How do you hold on to a helix whose exposed face mixes greasy side chains with charged ones? That is the problem posed by our target, a DUF3293 domain-containing protein from Haloferula. The site offers a tryptophan and a leucine, then a flat stretch of glycine and alanines, with arginines and aspartates alongside. A binder has to cover the nonpolar surface while accommodating those charges.

Here is the target sequence: MSAELPAAYLDTVFILQDPPDPLPLAFAIVTAFNPMDEAQSPDENWAADLRLQGRLAAVGWERFRATGCSPDQSHTEPGWAIVCPLDAAVDLARHFNQRAIWWIEHDQLHLIGCENPNPQPVARFSDRVLPS

And here is our starting design, a minibinder of 93 residues: QEREREELKEFFEILEDLFEENFGSDPEMQKLFENMKEVFDQAEGQKNVGISVEDLYEVFKDMAKLADLPEMVELLEEVYDEFLERERRRRRQ

This is the structural model for those sequences.
Amino acid sequence: MSAELPAAYLDTVFILQDPPDPLPLAFAIVTAFNPMDEAQSPDENWAADLRLQGRLAAVGWERFRATGCSPDQSHTEPGWAIVCPLDAAVDLARHFNQRAIWWIEHDQLHLIGCENPNPQPVARFSDRVLPS
Amino acid sequence: QEREREELKEFFEILEDLFEENFGSDPEMQKLFENMKEVFDQAEGQKNVGISVEDLYEVFKDMAKLADLPEMVELLEEVYDEFLERERRRRRQ
Repeated sequence: MSAELPAAYLDTVFILQDPPDPLPLAFAIVTAFNPMDEAQSPDENWAADLRLQGRLAAVGWERFRATGCSPDQSHTEPGWAIVCPLDAAVDLARHFNQRAIWWIEHDQLHLIGCENPNPQPVARFSDRVLPS
Repeated sequence: QEREREELKEFFEILEDLFEENFGSDPEMQKLFENMKEVFDQAEGQKNVGISVEDLYEVFKDMAKLADLPEMVELLEEVYDEFLERERRRRRQ
């Protein structure tokens, strides 16, 4: 087993912006914020997010804004919900030095560590989406 | 902040002008340009964000490289050079 992911990842909730209706049956949520869980300035984080969006646009994957949050929303990391293969999402997250992604398949939320990808069921995704 | 947004707009306007002049009827270049426009629109619309022209330029070059369109990389370098020249002229004011 590689290094354990922080327990806080398992409590993550999500805010979605203009999601498709219905949601895609399978997709990843990936952020470029705070690589390796090291806090960055807002300018650095948004520049990284711009680079992530540029890559998504170049590949042509369907995407919508998804923000991962602590349950009380005191910590938020803007990211993207992305319709793509699971292993492609892991590779993308590795490029951005992220420790993990979320994978959603048929409303099941999984946590996937990027170092040794092995999907861990967490909860029903719909139970973790905050009302907009 | 307002200055940064004005600079992003100017950079993209130079890009539009040179793109139309050089690649206006090329479908692959058109697709890349549309993708770049989408990224620009989001960057311009983000409040409270200090995205620089250099940040956007580097992202656009990465996109062109991913699309394997080296002529767009060359155009982007020309666009950025023109932007910097205009910036220099303003500072002499």

Every structure and every change in binding I describe is a computational prediction, and none has been measured in an experiment.

The binder meets the site with its second and third helices and the loop between them. At each step we make a substitution in the reference, meaning the best design so far, and compare the two.

We begin with E38F, in the binder's second helix, where the glutamate forms a salt bridge with the target's R63. Predicted affinity stays about the same, so we keep the glutamate. The phenylalanine only grazes target Q53 and R63, while binder A43 picks up target L50 and binder I51 shifts from L50 to the target's W46. The salt bridge appears dispensable, unless those shifts make up for it.

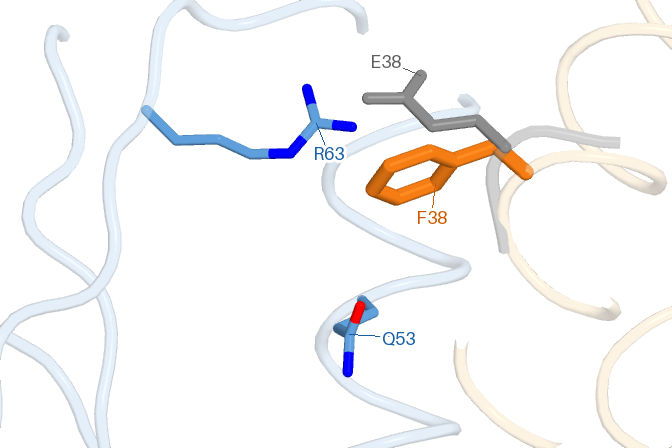
E38F beside target Q53 and R63, with the old side chain in gray, the new one in orange and target residues in blue. Only one of the repeated predictions is pictured each time, with dashes for its possible hydrogen bonds; the text counts only contacts that most of the models share.

Next door is V39N, replacing a valine that rests against target Q53. This substitution is expected to reduce affinity, and we leave it behind. The asparagine lies against target L50 and hydrogen bonds to its backbone. Binder A43 and V49 gain contacts, while E38 loses its salt bridge. Perhaps the new bond does not repay the cost of taking an amide out of water and fitting it here.

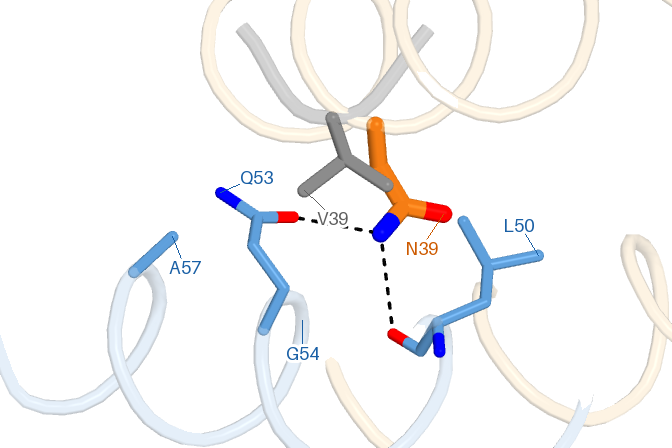
V39N with target L50, Q53, G54 and A57.

Over on the third helix, D62N removes the charge from an aspartate that pairs with target R55. The prediction is essentially unchanged, and so the reference stands. The asparagine finds no lasting partner, and binder L66 also loses touch with R55. A plausible reading is that this ion pair earns little, as often happens where water competes for both charges.

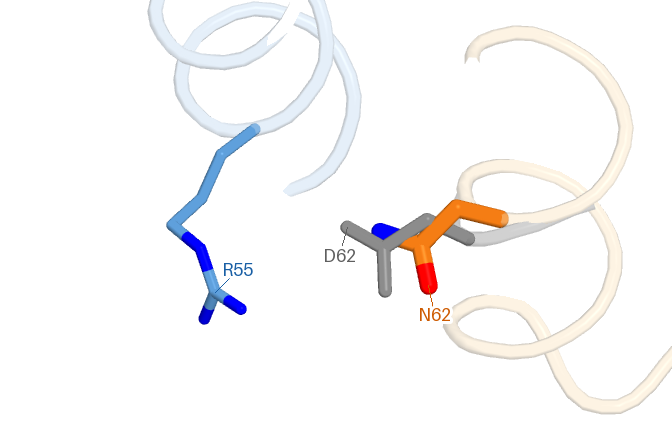
D62N and the target's R55.

Now take M63Q. This third-helix methionine lies over target G54, where the lack of a side chain leaves the backbone accessible. We expect no real change in affinity, and methionine stays. Glutamine still covers G54 and adds a hydrogen bond to its backbone, while binder A43 and I51 shift as they did with E38F. It seems long enough to stand in for methionine, with the bond possibly offsetting its polarity.

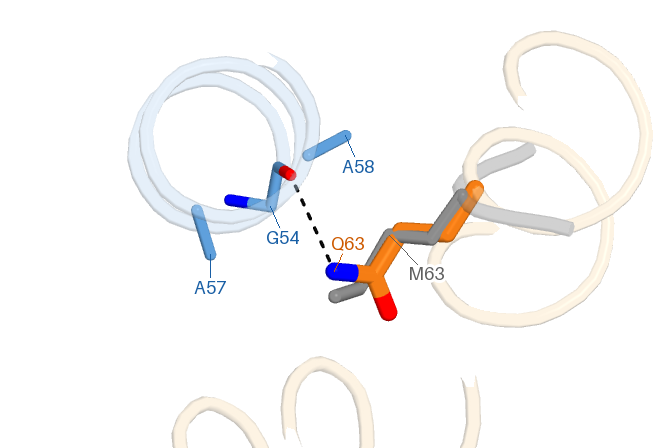
M63Q opposite target G54, A57 and A58.

With E38D we shorten the acid that reaches target R63. Modelled affinity holds level, and the substitution is not adopted. Aspartate merely brushes Q53 and R63 on the target. Two very different replacements have now given up this salt bridge without penalty, which suggests that it contributes little.

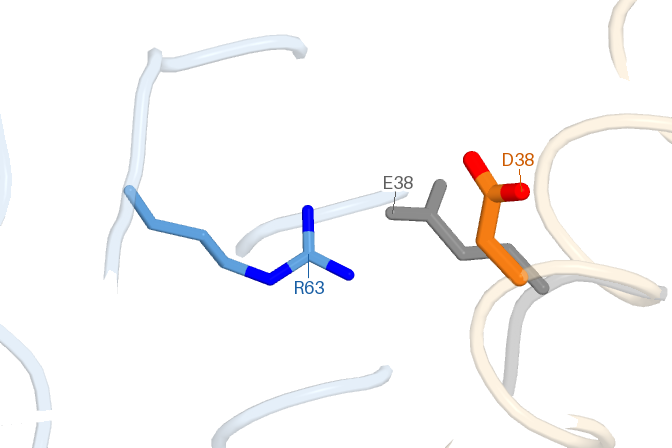
E38D and the target's R63.

The next step, A43R, puts a long, charged side chain in the second helix, where alanine has only a glancing contact with target L50. It is expected neither to enhance nor to reduce affinity, so alanine remains. The arginine skims target L50 and Q53, and binder I51 gains contact with target W46. Presumably the extra length finds room but no useful partner.

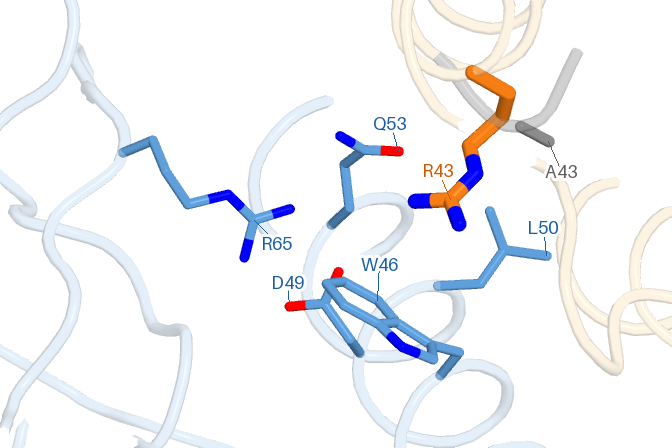
A43R among target W46, D49, L50, Q53 and R65.

E4L takes us to the first helix, to a glutamate with no persistent target contact. Predicted binding is much as before, and we stay with the starting design. Leucine makes no lasting contact either, although binder I51 again picks up target W46. This position is probably too remote to matter.

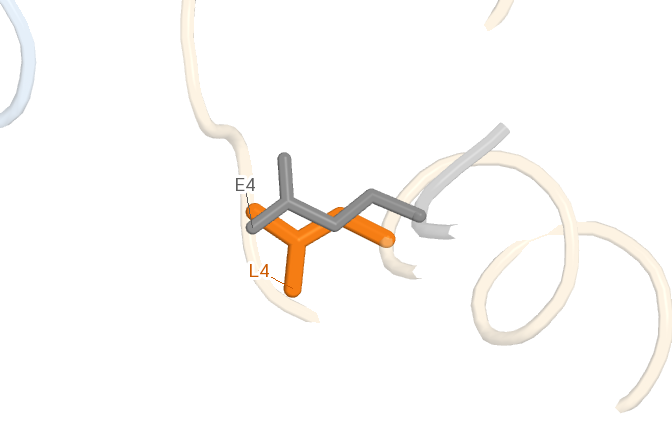
E4L, with no target residue near enough to be drawn.

What about L56K? Here a third-helix leucine sits against the target's L50. The expected result is reduced affinity, so the lysine is dropped. It still touches L50, but binder N35 no longer nestles against target A57. The likely difficulty is that lysine brings a charge, and its need for water, into a nonpolar contact.

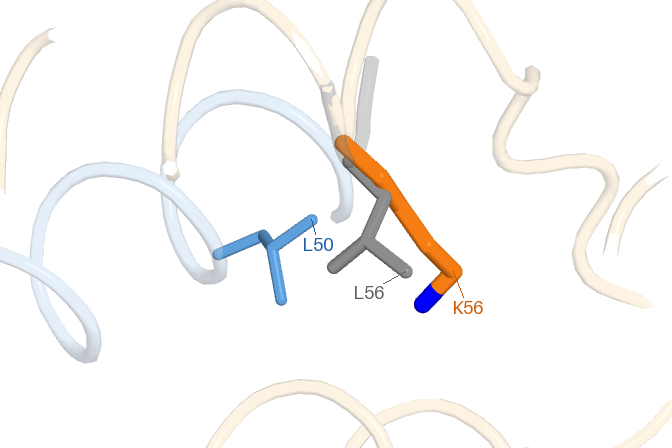
L56K against the target's L50.

That brings us to N35A, in the second helix. The asparagine touches target A57 and hydrogen bonds to its backbone. This substitution is expected to enhance affinity, and it becomes part of the reference. Alanine keeps the contact with A57 without the hydrogen bond, and binder M63 now reaches target A58 as well. I would infer that a methyl group suits this flat, alanine-rich surface better than an amide that must shed water to bind.

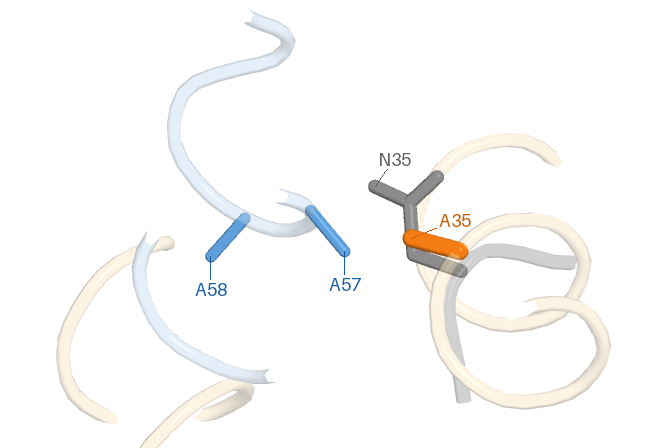
N35A facing target A57 and A58.

On that new reference we make Q46L, in the binder's loop. The glutamine lies against the target's W46 and, in this design, hydrogen bonds to target R65. Affinity is predicted to rise, and we carry the leucine forward along with A35. It gives up the hydrogen bond and stays on the tryptophan. Meanwhile binder Q42 and A43 settle against target L50, and the backbone of binder G50 bonds to target D43. Leucine is probably the better partner for the indole ring, and the extra contacts nearby may contribute too.

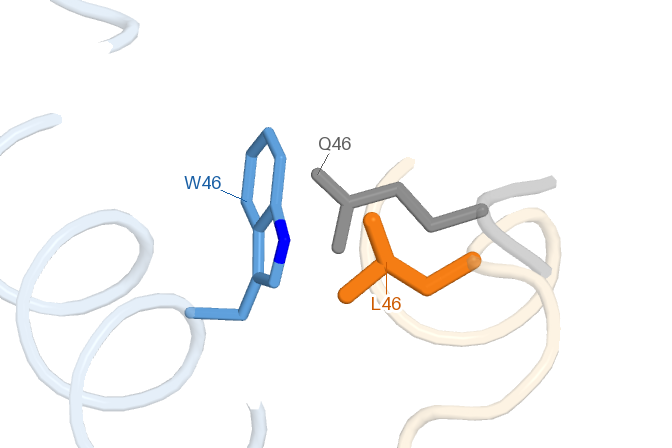
Q46L beside target W46, with the old binder laid onto the new pose.

We return to the third helix for M63N, where methionine now spans target G54 and A58. Here we expect a large reduction in affinity, and methionine is retained. Asparagine touches G54 but not A58. Remember that glutamine, also an amide, is tolerated in the starting design, so polarity alone is an unlikely explanation. Asparagine may be too short to cover the patch while still burying a polar group, though the two amides are tested on different references.

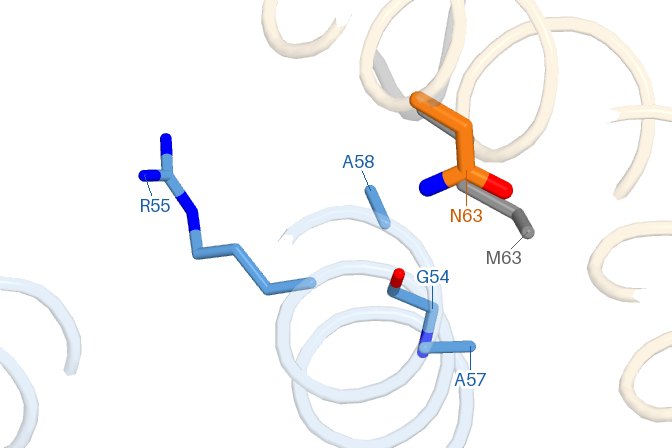
M63N with target G54, R55, A57 and A58.

V39S revisits the binder valine that leans on target Q53. The expected affinity is about equal, so the reference keeps its valine. Serine hydrogen bonds to Q53, as does binder E38, and binder Q42 bonds to target D49. Binder L66 moves from the target's A58 to its V59, and binder I51 leaves target L50. Unlike asparagine in the earlier design, serine may be small enough to fit while satisfying its polar group.

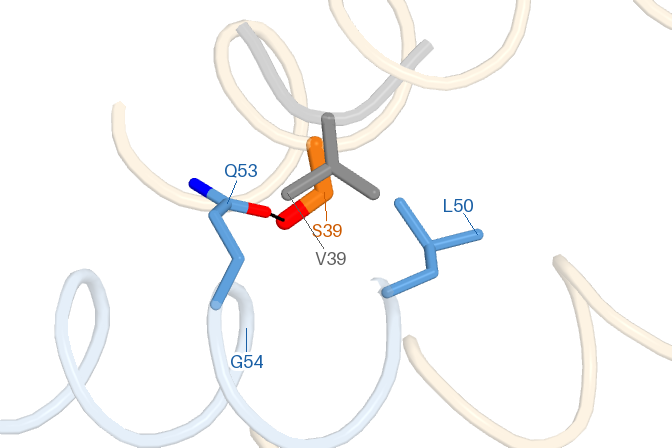
V39S near target L50, Q53 and G54.

Now D62E lengthens the acid paired with target R55. This makes no appreciable difference to predicted affinity, and we keep aspartate. Glutamate forms the same salt bridge, presumably because these flexible side chains can absorb an extra methylene.

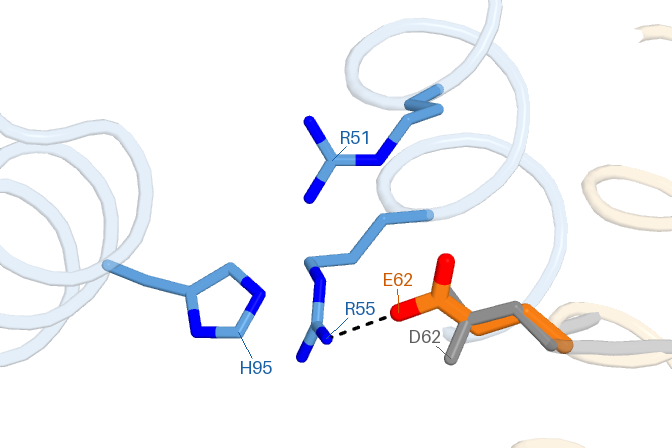
D62E with target R51, R55 and H95.

Back in the loop, V49A trims a valine that touches both P42 and W46 of the target. The substitution is expected to reduce affinity and is set aside. Alanine keeps W46 but no longer reaches P42, and binder I51 loses target L50. Since that I51 contact also disappears in steps with no penalty, the lost coverage of the proline and tryptophan patch is the likelier cause.

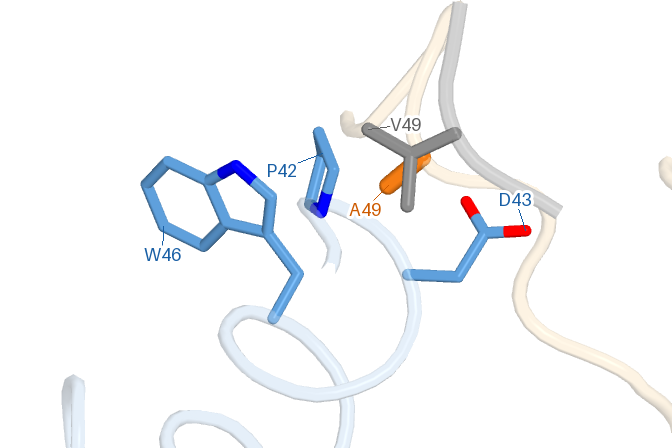
V49A beside target P42, D43 and W46.

G50A adds a methyl group to the loop glycine whose backbone hydrogen bonds to target D43. Computed affinity is about level, and glycine stays. Alanine makes the same bond, which suggests that the loop can take a small side chain here without gaining from it.

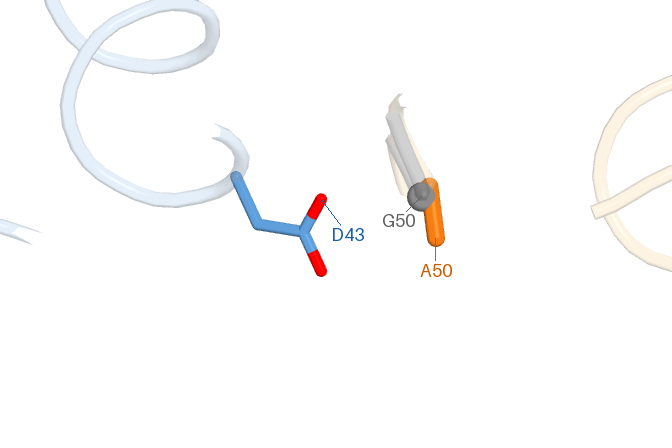
G50A and the target's D43.

With D62K we reverse the charge of the aspartate that bridges to target R55. Reduced affinity is the prediction, and the reference is unchanged. The lysine places its positive charge close to the arginine. Because neutral asparagine and acidic glutamate are both tolerated, repulsion explains this more plausibly than the missing salt bridge does.

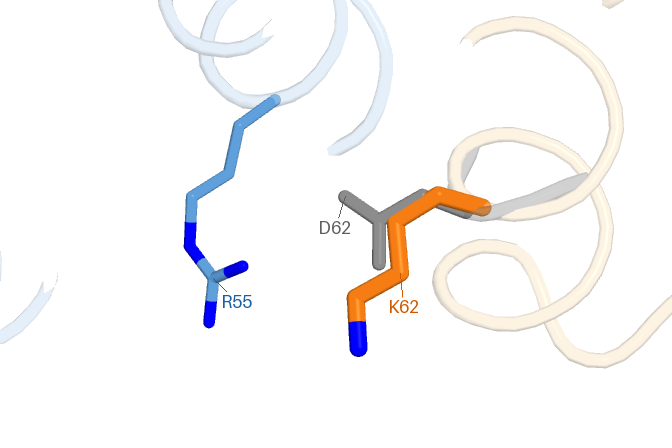
D62K and the target's R55.

So our best design is N35A+Q46L. It is expected to have much higher affinity than the start, and its interface is modelled with confidence.

Here is its sequence: QEREREELKEFFEILEDLFEENFGSDPEMQKLFEAMKEVFDQAEGLKNVGISVEDLYEVFKDMAKLADLPEMVELLEEVYDEFLERERRRRRQ

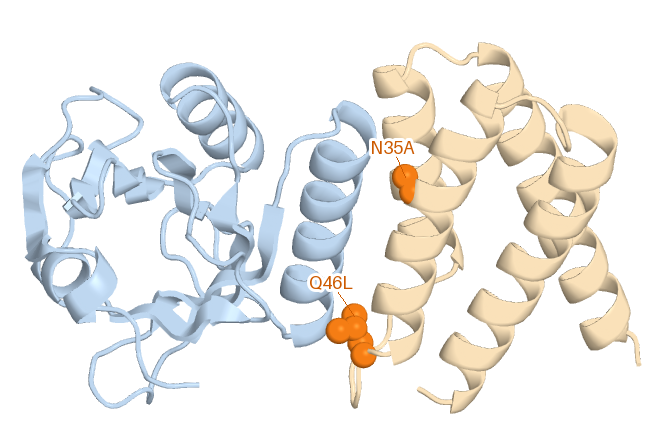
The whole final complex, with the target in pale blue, the binder in pale orange and the side chains of N35A+Q46L as orange spheres.

What, then, does this target want from a binder? The predictions favor nonpolar side chains sized to the surface they cover. At one end, the binder's loop does best with leucine at 46 against the target's W46, and with valine at 49 reaching both that ring and target P42. In the middle, binder Q42, A43, I51 and V59 gather around target L50, although of these only A43 is tested. Over the flat stretch of target G54, A57 and A58, the preference is for a small alanine at binder position 35 and a long side chain, such as methionine, at 63.

The predictions are less demanding about polar contacts: either salt bridge, from binder E38 or D62, can be given up, and both improvements surrender a side-chain hydrogen bond. What they disfavor in the binder is asparagine at 39, where valine or serine will do, lysine at 56, a positive charge at 62 facing the target's R55, alanine in place of valine at 49 and, most strongly, a short polar side chain at 63.